# Designing a nanobody against arsenate reductase

The target was arsenate reductase from Flavobacteriaceae.

Target sequence: MGVIATNDREIKFYYSSVTSIGKQALAYVQASDKKIMEVDIAKTKVTGTQWAELANHLDLPLHKLIDTQHPDFIAAYGKDPDIEDPHDWLKLLGNCPQAFQRPILVNGHTAIQITSPSDVAAFLDTES

Starting nanobody, numbered sequentially along the chain: EVQLVESGGGLVQAGGSLRLSCVASGIELDDNNIAWYRQPPGNERDWVATIFTRLKLLADSVKGRFTVSRDNAKNTLYLQMNSLEPEDTATYYCWDPEHNIWGQGTLVTVSS

Here is the predicted structure of the unmutated complex.
Amino acid sequence: MGVIATNDREIKFYYSSVTSIGKQALAYVQASDKKIMEVDIAKTKVTGTQWAELANHLDLPLHKLIDTQHPDFIAAYGKDPDIEDPHDWLKLLGNCPQAFQRPILVNGHTAIQITSPSDVAAFLDTES
Amino acid sequence: EVQLVESGGGLVQAGGSLRLSCVASGIELDDNNIAWYRQPPGNERDWVATIFTRLKLLADSVKGRFTVSRDNAKNTLYLQMNSLEPEDTATYYCWDPEHNIWGQGTLVTVSS
């Protein structure tokens, strides 16, 4: 059963309140009975260490956290910017939170990117 | 109340150089990304360069010829344009995406 182990895990939800998918996924998180720490990256500074840890849990390179095709990103930084330093990607994300690719749910060692708001419910069900 | 004022444009021969300035007021440049755009005659505005913290991004068409820099004490953004070509003829603007404020522009004409 493992009830104590599952109840000990802290669930964190990283989203951007300036994005449509962030707002929609948040509605699912707030409808849940689970204790979830909400982190709105548009209002709260996420550290470079935290971003790197999230990308590692997702098994993704840092630039996959950013929608580089977003009109506001392209307007500010150009099309297909030649950025090699991972630290610079984190700065761009902090300055353009509307280009945050997809919300992230994490429970210690497991993380997913939300591609559809209903993915929130699926993730939370596996944690009951 | 945010204003951006460009200067330094003019007529220059191909192969020449110009340095454009963008003086900001009502904002501080040190933590803001400000972009250079240009609008060739009869065309849309095209992105040229952005500076943000130490990151300097340039459009492929100007890499190796243009550089972007900033003097925070003077609240001024610079675009150094070298090896100018007739295709660089445009009105050059600086743009603050956060406030959606454009300067009035400075005309650069490159003659062959």

Every structure and binding effect described here was computed rather than measured.

1. With Leu55Tyr, the nanobody's predicted engagement with the target faded sharply relative to the starting design, the first reference. Leu55, in CDR2, had rested against the target's Asp88 and Leu92, whereas the tyrosine variant could not be placed reliably. A large ring with a polar tip may have been too much for that space.

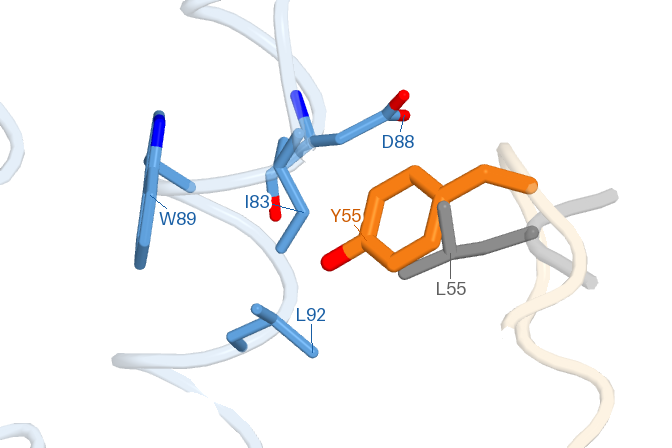
Leu55Tyr laid onto the earlier pose, with the old side chain gray, the new one orange, and target residues Ile83, Asp88, Trp89 and Leu92 blue. Only one of the repeated predictions is pictured each time, with dashes for its possible hydrogen bonds; the text follows the consensus of the predictions, so the two can differ.

2. Phe52Ile, also in CDR2, was predicted to associate less readily than the reference. The phenylalanine had reached across target residues Tyr77, Lys91, Leu92 and Asn95, and without it no dependable binding geometry emerged. Isoleucine is shorter and branches near the backbone, so it probably could not cover the same surface.

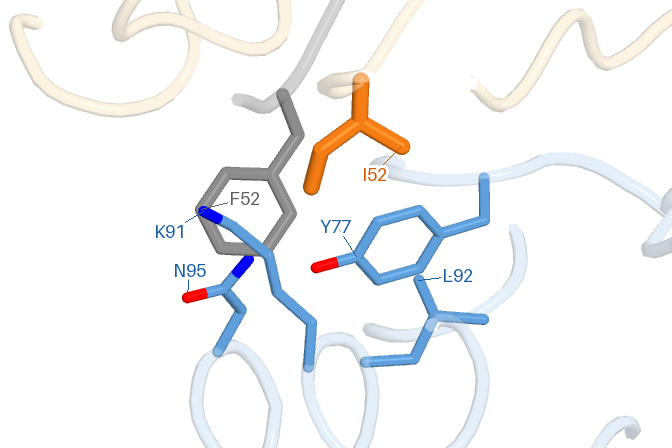
Phe52Ile beside target residues Tyr77, Lys91, Leu92 and Asn95.

3. A variant combining Phe52Ile, Arg54Leu, Leu55Ile and Leu57Gly was computed to bind far less strongly than the reference. Besides altering the packing at 52 and 55, it removed Arg54's salt bridges to target Asp85 and Asp88, and the Leu57 side chain that had lain against target Tyr77 and Pro81. Its pose was uncertain, and the loss could not be assigned to any one of these CDR2 changes.

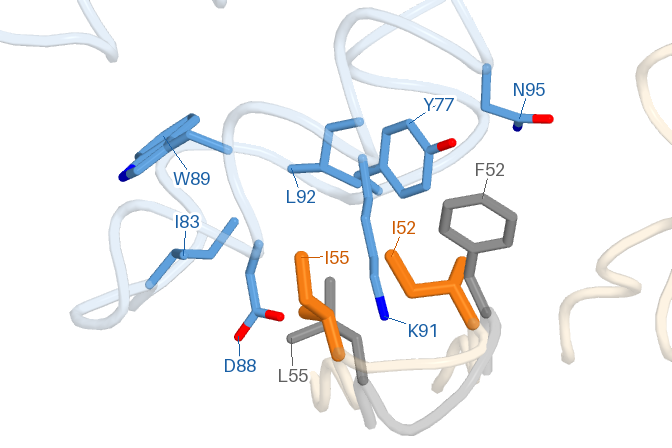
Phe52Ile and Leu55Ile overlaid on the earlier pose, near target residues Tyr77, Asp88, Lys91, Leu92 and Asn95.

4. With Phe52Leu, modelled engagement fell steeply. Leucine kept the position hydrophobic, but no convincing arrangement replaced the ring's contacts with target Tyr77, Lys91, Leu92 and Asn95. In this version of the loop, the size or flat face of phenylalanine seemed to matter.

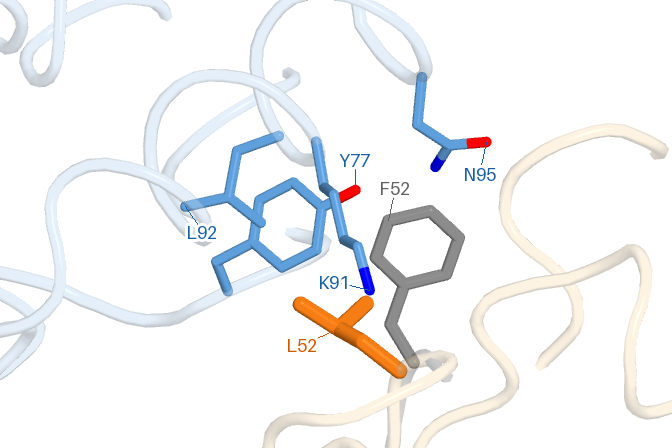
Phe52Leu superimposed on the earlier pose, with target residues Tyr77, Lys91, Leu92 and Asn95.

5. Thr50Ile, in CDR2, was expected to associate much less readily than the reference. The threonine had hydrogen-bonded to the backbone of target Ala76 while fitting against Ala76 and Tyr77, and the variant found no clear pose. Isoleucine keeps the branching but trades the hydroxyl for a bulkier nonpolar group, which may have left that backbone without a partner.

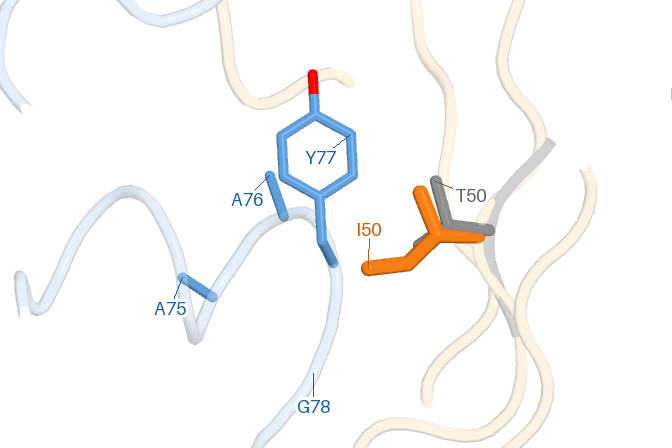
Thr50Ile laid onto the earlier pose, beside target residues Ala75, Ala76, Tyr77 and Gly78.

6. Arg54Ser was predicted to bind about as strongly as the reference, and was not kept. The salt bridges to target Asp85 and Asp88 gave way to a glancing contact with Asp88. The arginine had also sat near the target's positively charged Lys91, so attraction and repulsion may have roughly cancelled.

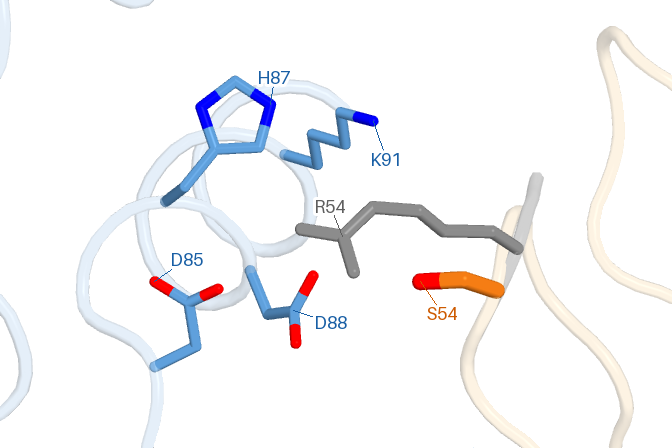
Arg54Ser near target residues Asp85, His87, Asp88 and Lys91.

7. With Leu55Ile, predicted engagement intensified, and this variant became the reference. The side chain stayed against target Asp88 but exchanged Leu92 for Lys91 as its other partner. The two isomers differ mainly in where they branch, so the gain probably came from a closer fit to this helix, where even charged residues offer carbon stems for packing.

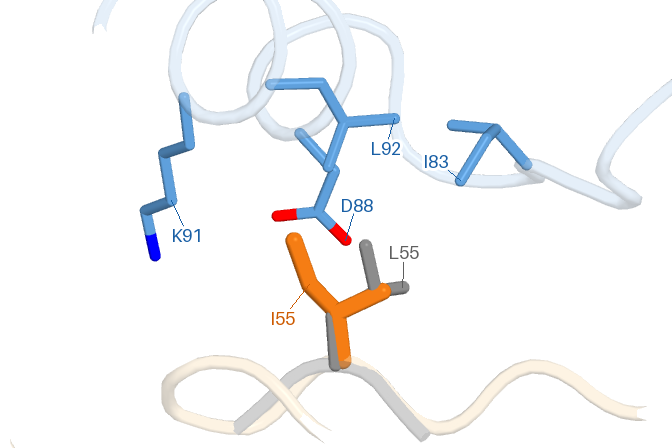
Leu55Ile among target residues Ile83, Asp88, Lys91 and Leu92.

8. Phe52Leu, now alongside Ile55, was computed to associate far less readily than the new reference. Here the ring had leaned on target Lys91 and Asn95, and replacing it again left the binding mode unresolved. Ile55 evidently did not make the phenylalanine dispensable.

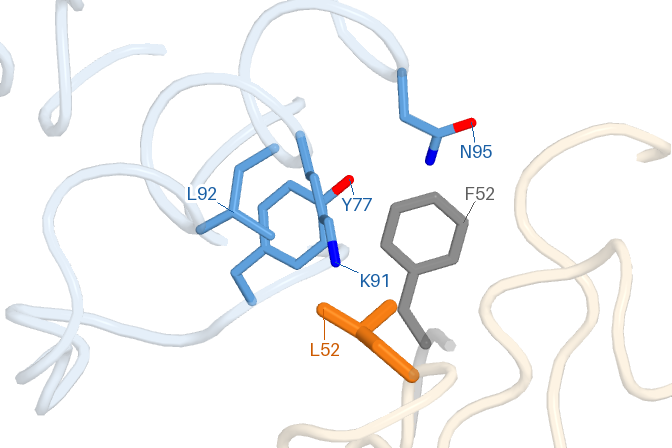
Phe52Leu overlaid on the pose of the Ile55 design, with target residues Tyr77, Lys91, Leu92 and Asn95.

9. The CDR2 variant Phe52Leu, Thr53Gly, Arg54Lys and Leu57Phe was modelled as binding less strongly than the reference. This time Leu52 settled against target Tyr77, Lys91, Leu92 and Asn95, and Phe57 added target Ile83 and Leu92 to that position's contacts with Tyr77 and Pro81. Gly53, like the threonine, only grazed target Lys91. However, Lys54 did not maintain the salt bridges, and the nanobody's Asn33 lost its hydrogen bond to target Asn95. The broader packing apparently did not repay these losses.

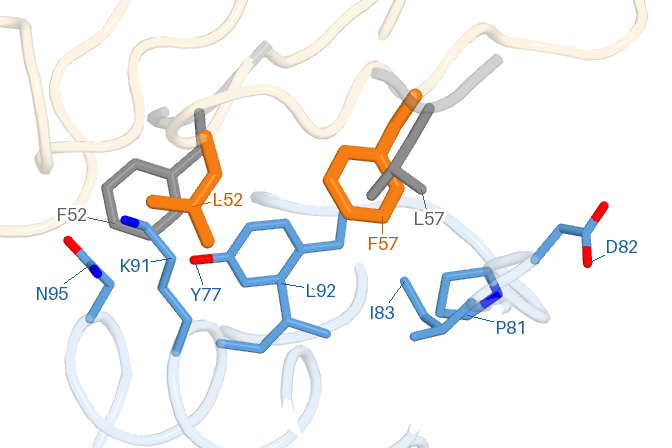
Phe52Leu and Leu57Phe with target residues Tyr77, Pro81, Ile83, Lys91, Leu92 and Asn95.

10. With Pro97Val, in CDR3, predicted engagement remained about steady, and the proline stayed. Valine made fuller contact with target Ala76, which proline had only brushed. Meanwhile the nanobody's Asn33 switched its hydrogen bond from target Asn95 to Tyr77, and the rearrangement seemed to be an even trade overall.

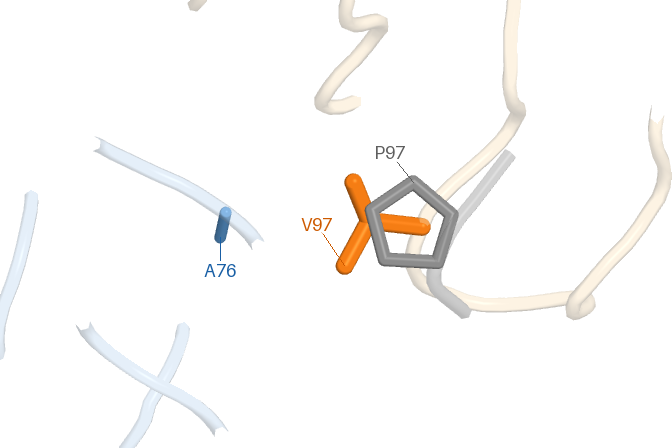
Pro97Val next to target residue Ala76.

11. The combination of Phe52Leu, Thr53Ser, Arg54Tyr and Leu57His was expected to associate much less readily than the reference. It gave up the ring beside target Lys91 and Asn95 and the charge facing Asp85 and Asp88, and it made the partner of target Tyr77 and Pro81 more polar. With no trustworthy pose, the contacts could not show which change mattered most.

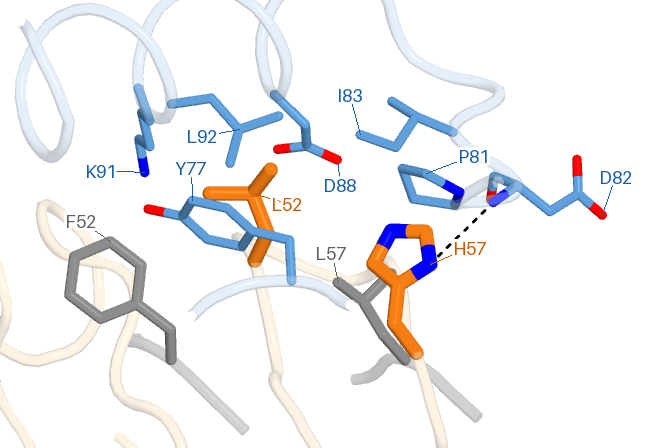
Leu57His and Phe52Leu near target residues Tyr77, Pro81, Ile83, Asp88, Lys91 and Leu92.

12. A variant carrying Asn33Tyr in CDR1, with Thr53Val, Arg54His and Leu57Ala, was predicted to bind far less strongly than the reference. Its position on the target was poorly defined. A bulky ring where Asn33 had bonded to target Asn95 could have caused crowding, and alanine could have left a gap by target Tyr77 and Pro81, but neither change was tested alone.

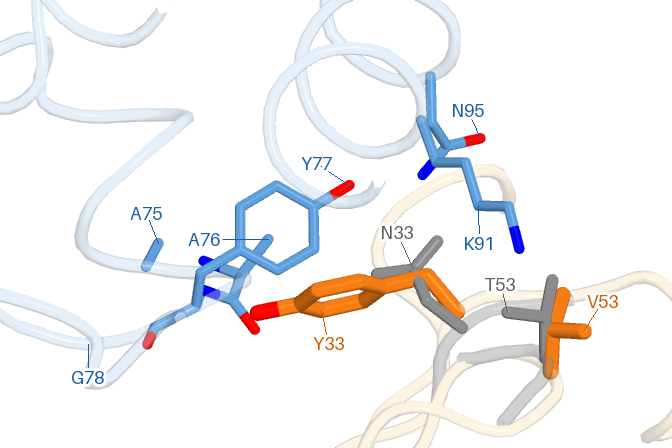
Asn33Tyr and Thr53Val laid onto the earlier pose, near target residues Ala76, Tyr77, Lys91 and Asn95.

13. With Ile55Asn, computed engagement dropped sharply. Isoleucine's packing against target Asp88 and Lys91 gave way to no reliable arrangement. Asparagine is not much smaller but is far more polar, which suggested that this site preferred a hydrocarbon despite its charged neighbours.

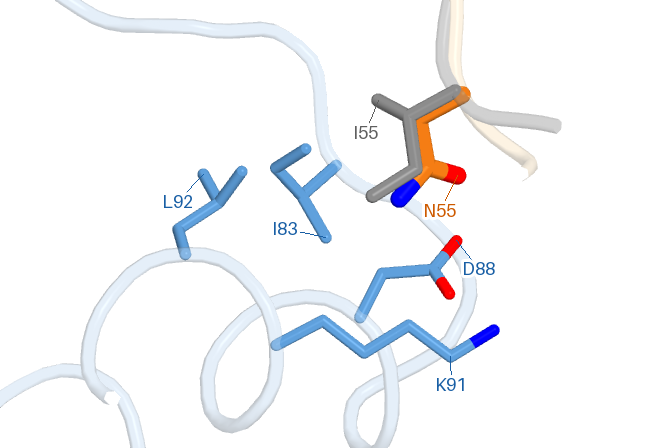
Ile55Asn superimposed on the earlier pose, among target residues Ile83, Asp88, Lys91 and Leu92.

14. The variant with Asn33Asp, Phe52Tyr, Arg54Gly and Ile55Ser was predicted to associate far less readily than the reference. These changes altered the nanobody's partners for target Asp85, Asp88, Lys91 and Asn95 all at once, and no credible complex resulted. A small polar residue at 55 was a plausible contributor, although its effect could not be separated from the others.

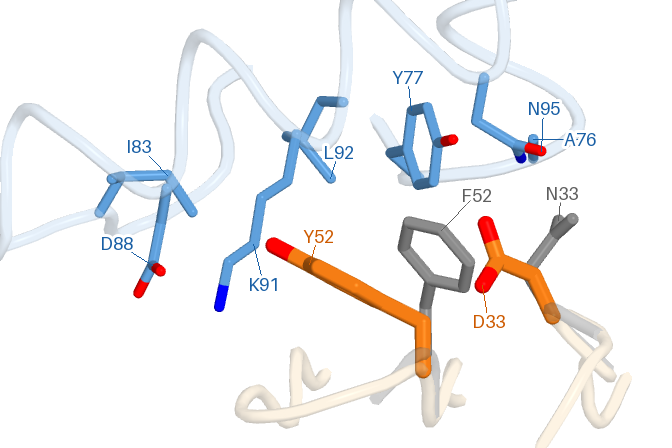
Phe52Tyr and Asn33Asp overlaid on the earlier pose, with target residues Ala76, Tyr77, Lys91, Leu92 and Asn95.

15. Ile55Glu was computed to bind much less strongly than the reference. The variant could not be positioned with any certainty. Where isoleucine had nestled against target Asp88 and Lys91, a carboxylate would be costly to desolvate and might be repelled by Asp88, probably outweighing any attraction to the lysine.

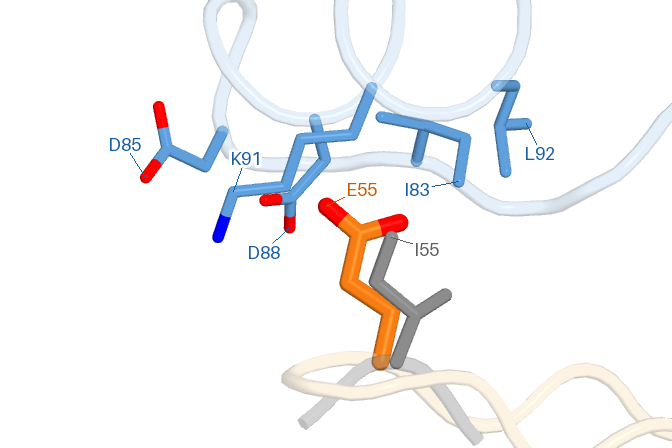
Ile55Glu laid onto the earlier pose, near target residues Ile83, Asp85, Asp88, Lys91 and Leu92.

16. With Asn33Pro, predicted engagement strengthened, and the change joined Ile55 in the reference. The hydrogen bond to target Asn95 was replaced by packing against Tyr77 and Asn95, and the nanobody's Pro97 now sat against target Ala76. A compact nonpolar ring seemed to suit this spot better than the amide, and it may also have stiffened CDR1.

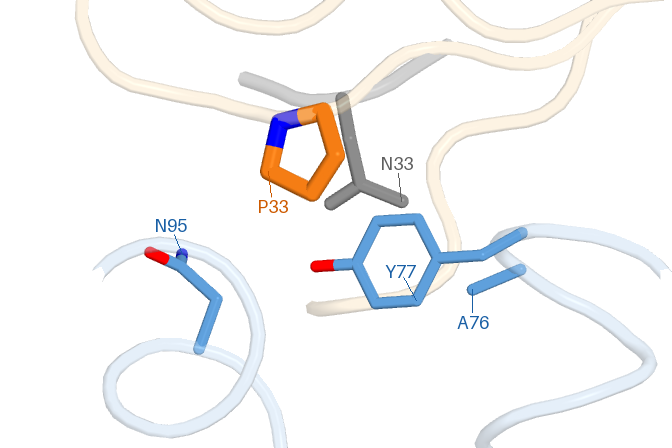
Asn33Pro beside target residues Ala76, Tyr77 and Asn95.

17. The combination of Asp30Ser, Phe52Leu, Thr53Gly and Glu98Thr was modelled as associating more readily than the reference, and all four changes were carried forward. Leu52 kept the ring's contacts with target Lys91, Leu92 and Asn95, while position 30, in CDR1, had no lasting contact before or after. Position 53 no longer brushed target Lys91, position 98 in CDR3 lost a hydrogen bond to target Asn95, and Pro33 came off target Tyr77. The contacts therefore did not explain the gain. Leu52 had a clear pose only in variants that also carried Gly53, so a more flexible backbone may have accommodated it, but that pair was never isolated.

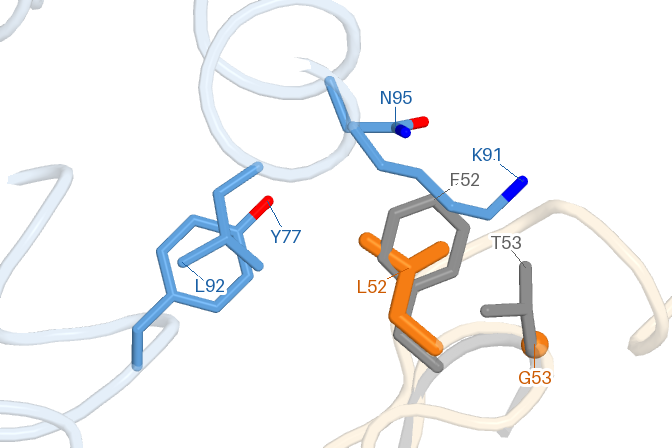
Phe52Leu and Thr53Gly with target residues Tyr77, Lys91, Leu92 and Asn95.

18. Pro33Trp was predicted to bind far less strongly than the reference. Proline had been tucked against target Asn95, whereas the tryptophan variant had no well-defined placement. As with the earlier variant containing Tyr33, the simplest reading was that an aromatic side chain lacked room here.

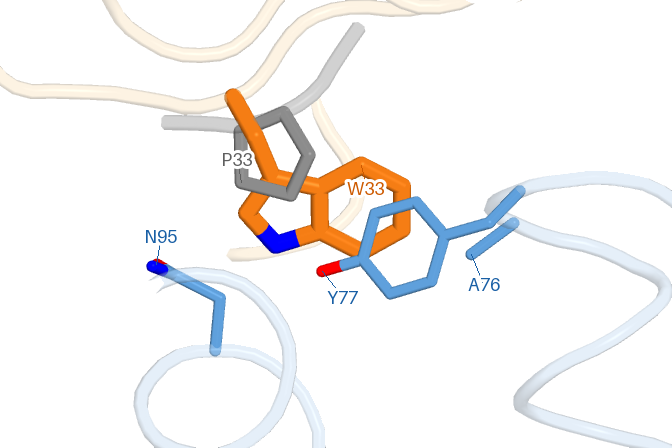
Pro33Trp overlaid on the earlier pose, beside target residues Ala76, Tyr77 and Asn95.

19. With Ile55Asn, repeated in the current reference, predicted engagement faded, and isoleucine was retained. This time the asparagine lay against target Ile83 and Asp88 and hydrogen-bonded to Asp88, but the packing against Lys91 was gone. Elsewhere, Pro33 regained target Tyr77 and Arg54 leaned on target Asp85, while Leu52 lost target Asn95. Even with a hydrogen-bond partner, a polar residue at 55 apparently could not replace isoleucine's nonpolar fit.

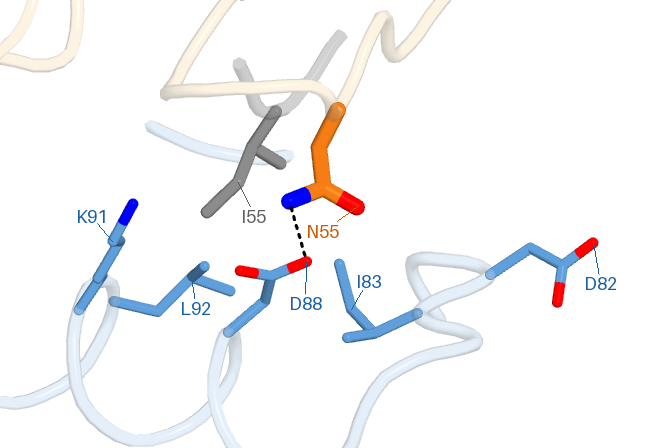
Ile55Asn among target residues Asp82, Ile83, Asp88, Lys91 and Leu92.

The best design was variant 17, which carried Asp30Ser, Asn33Pro, Phe52Leu, Thr53Gly, Leu55Ile and Glu98Thr. It was predicted to bind far better than the starting nanobody, although confidence in its modelled interface was only moderate.

Final sequence: EVQLVESGGGLVQAGGSLRLSCVASGIELSDNPIAWYRQPPGNERDWVATILGRIKLLADSVKGRFTVSRDNAKNTLYLQMNSLEPEDTATYYCWDPTHNIWGQGTLVTVSS

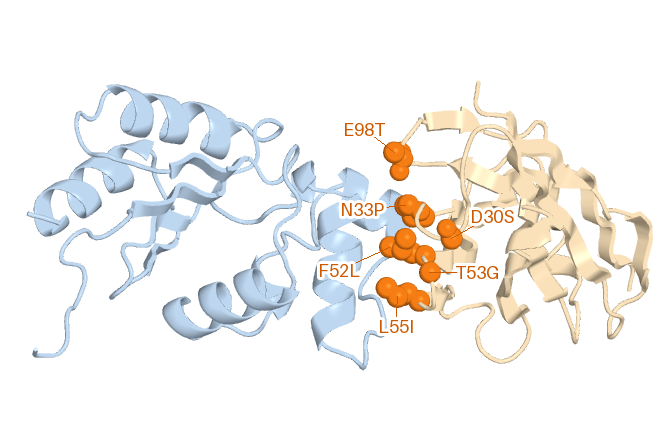
The whole final complex, with the target pale blue, the nanobody pale orange, and the side chains that differ from the start as orange spheres.

For this target, the predictions favored close packing against its Ala75 to Pro81 stretch and the helical face bearing Asp88, Lys91, Leu92 and Asn95. On the first surface, the nanobody's Tyr37 and Thr50 hydrogen-bonded to the backbone of target Ala75 and Ala76, while its Trp47, Leu57, Trp95 and Pro97 supplied nonpolar contacts. Threonine was strongly preferred to isoleucine at 50; Tyr37 and the tryptophans were never varied, and Leu57 never alone. Facing the helix, the best-supported choices for the binder were isoleucine at 55 and a compact proline at 33. Position 52 favored phenylalanine, with leucine succeeding only alongside other changes that included Gly53.

The salt bridges from the nanobody's Arg54 appeared to add little, and extra contacts did not reliably improve predicted binding. The predictions argued against bulky aromatics at 33 or 55, polar or acidic side chains at 55, losing the hydroxyl at 50, and exchanging the ring at 52 for an aliphatic side chain as a lone change.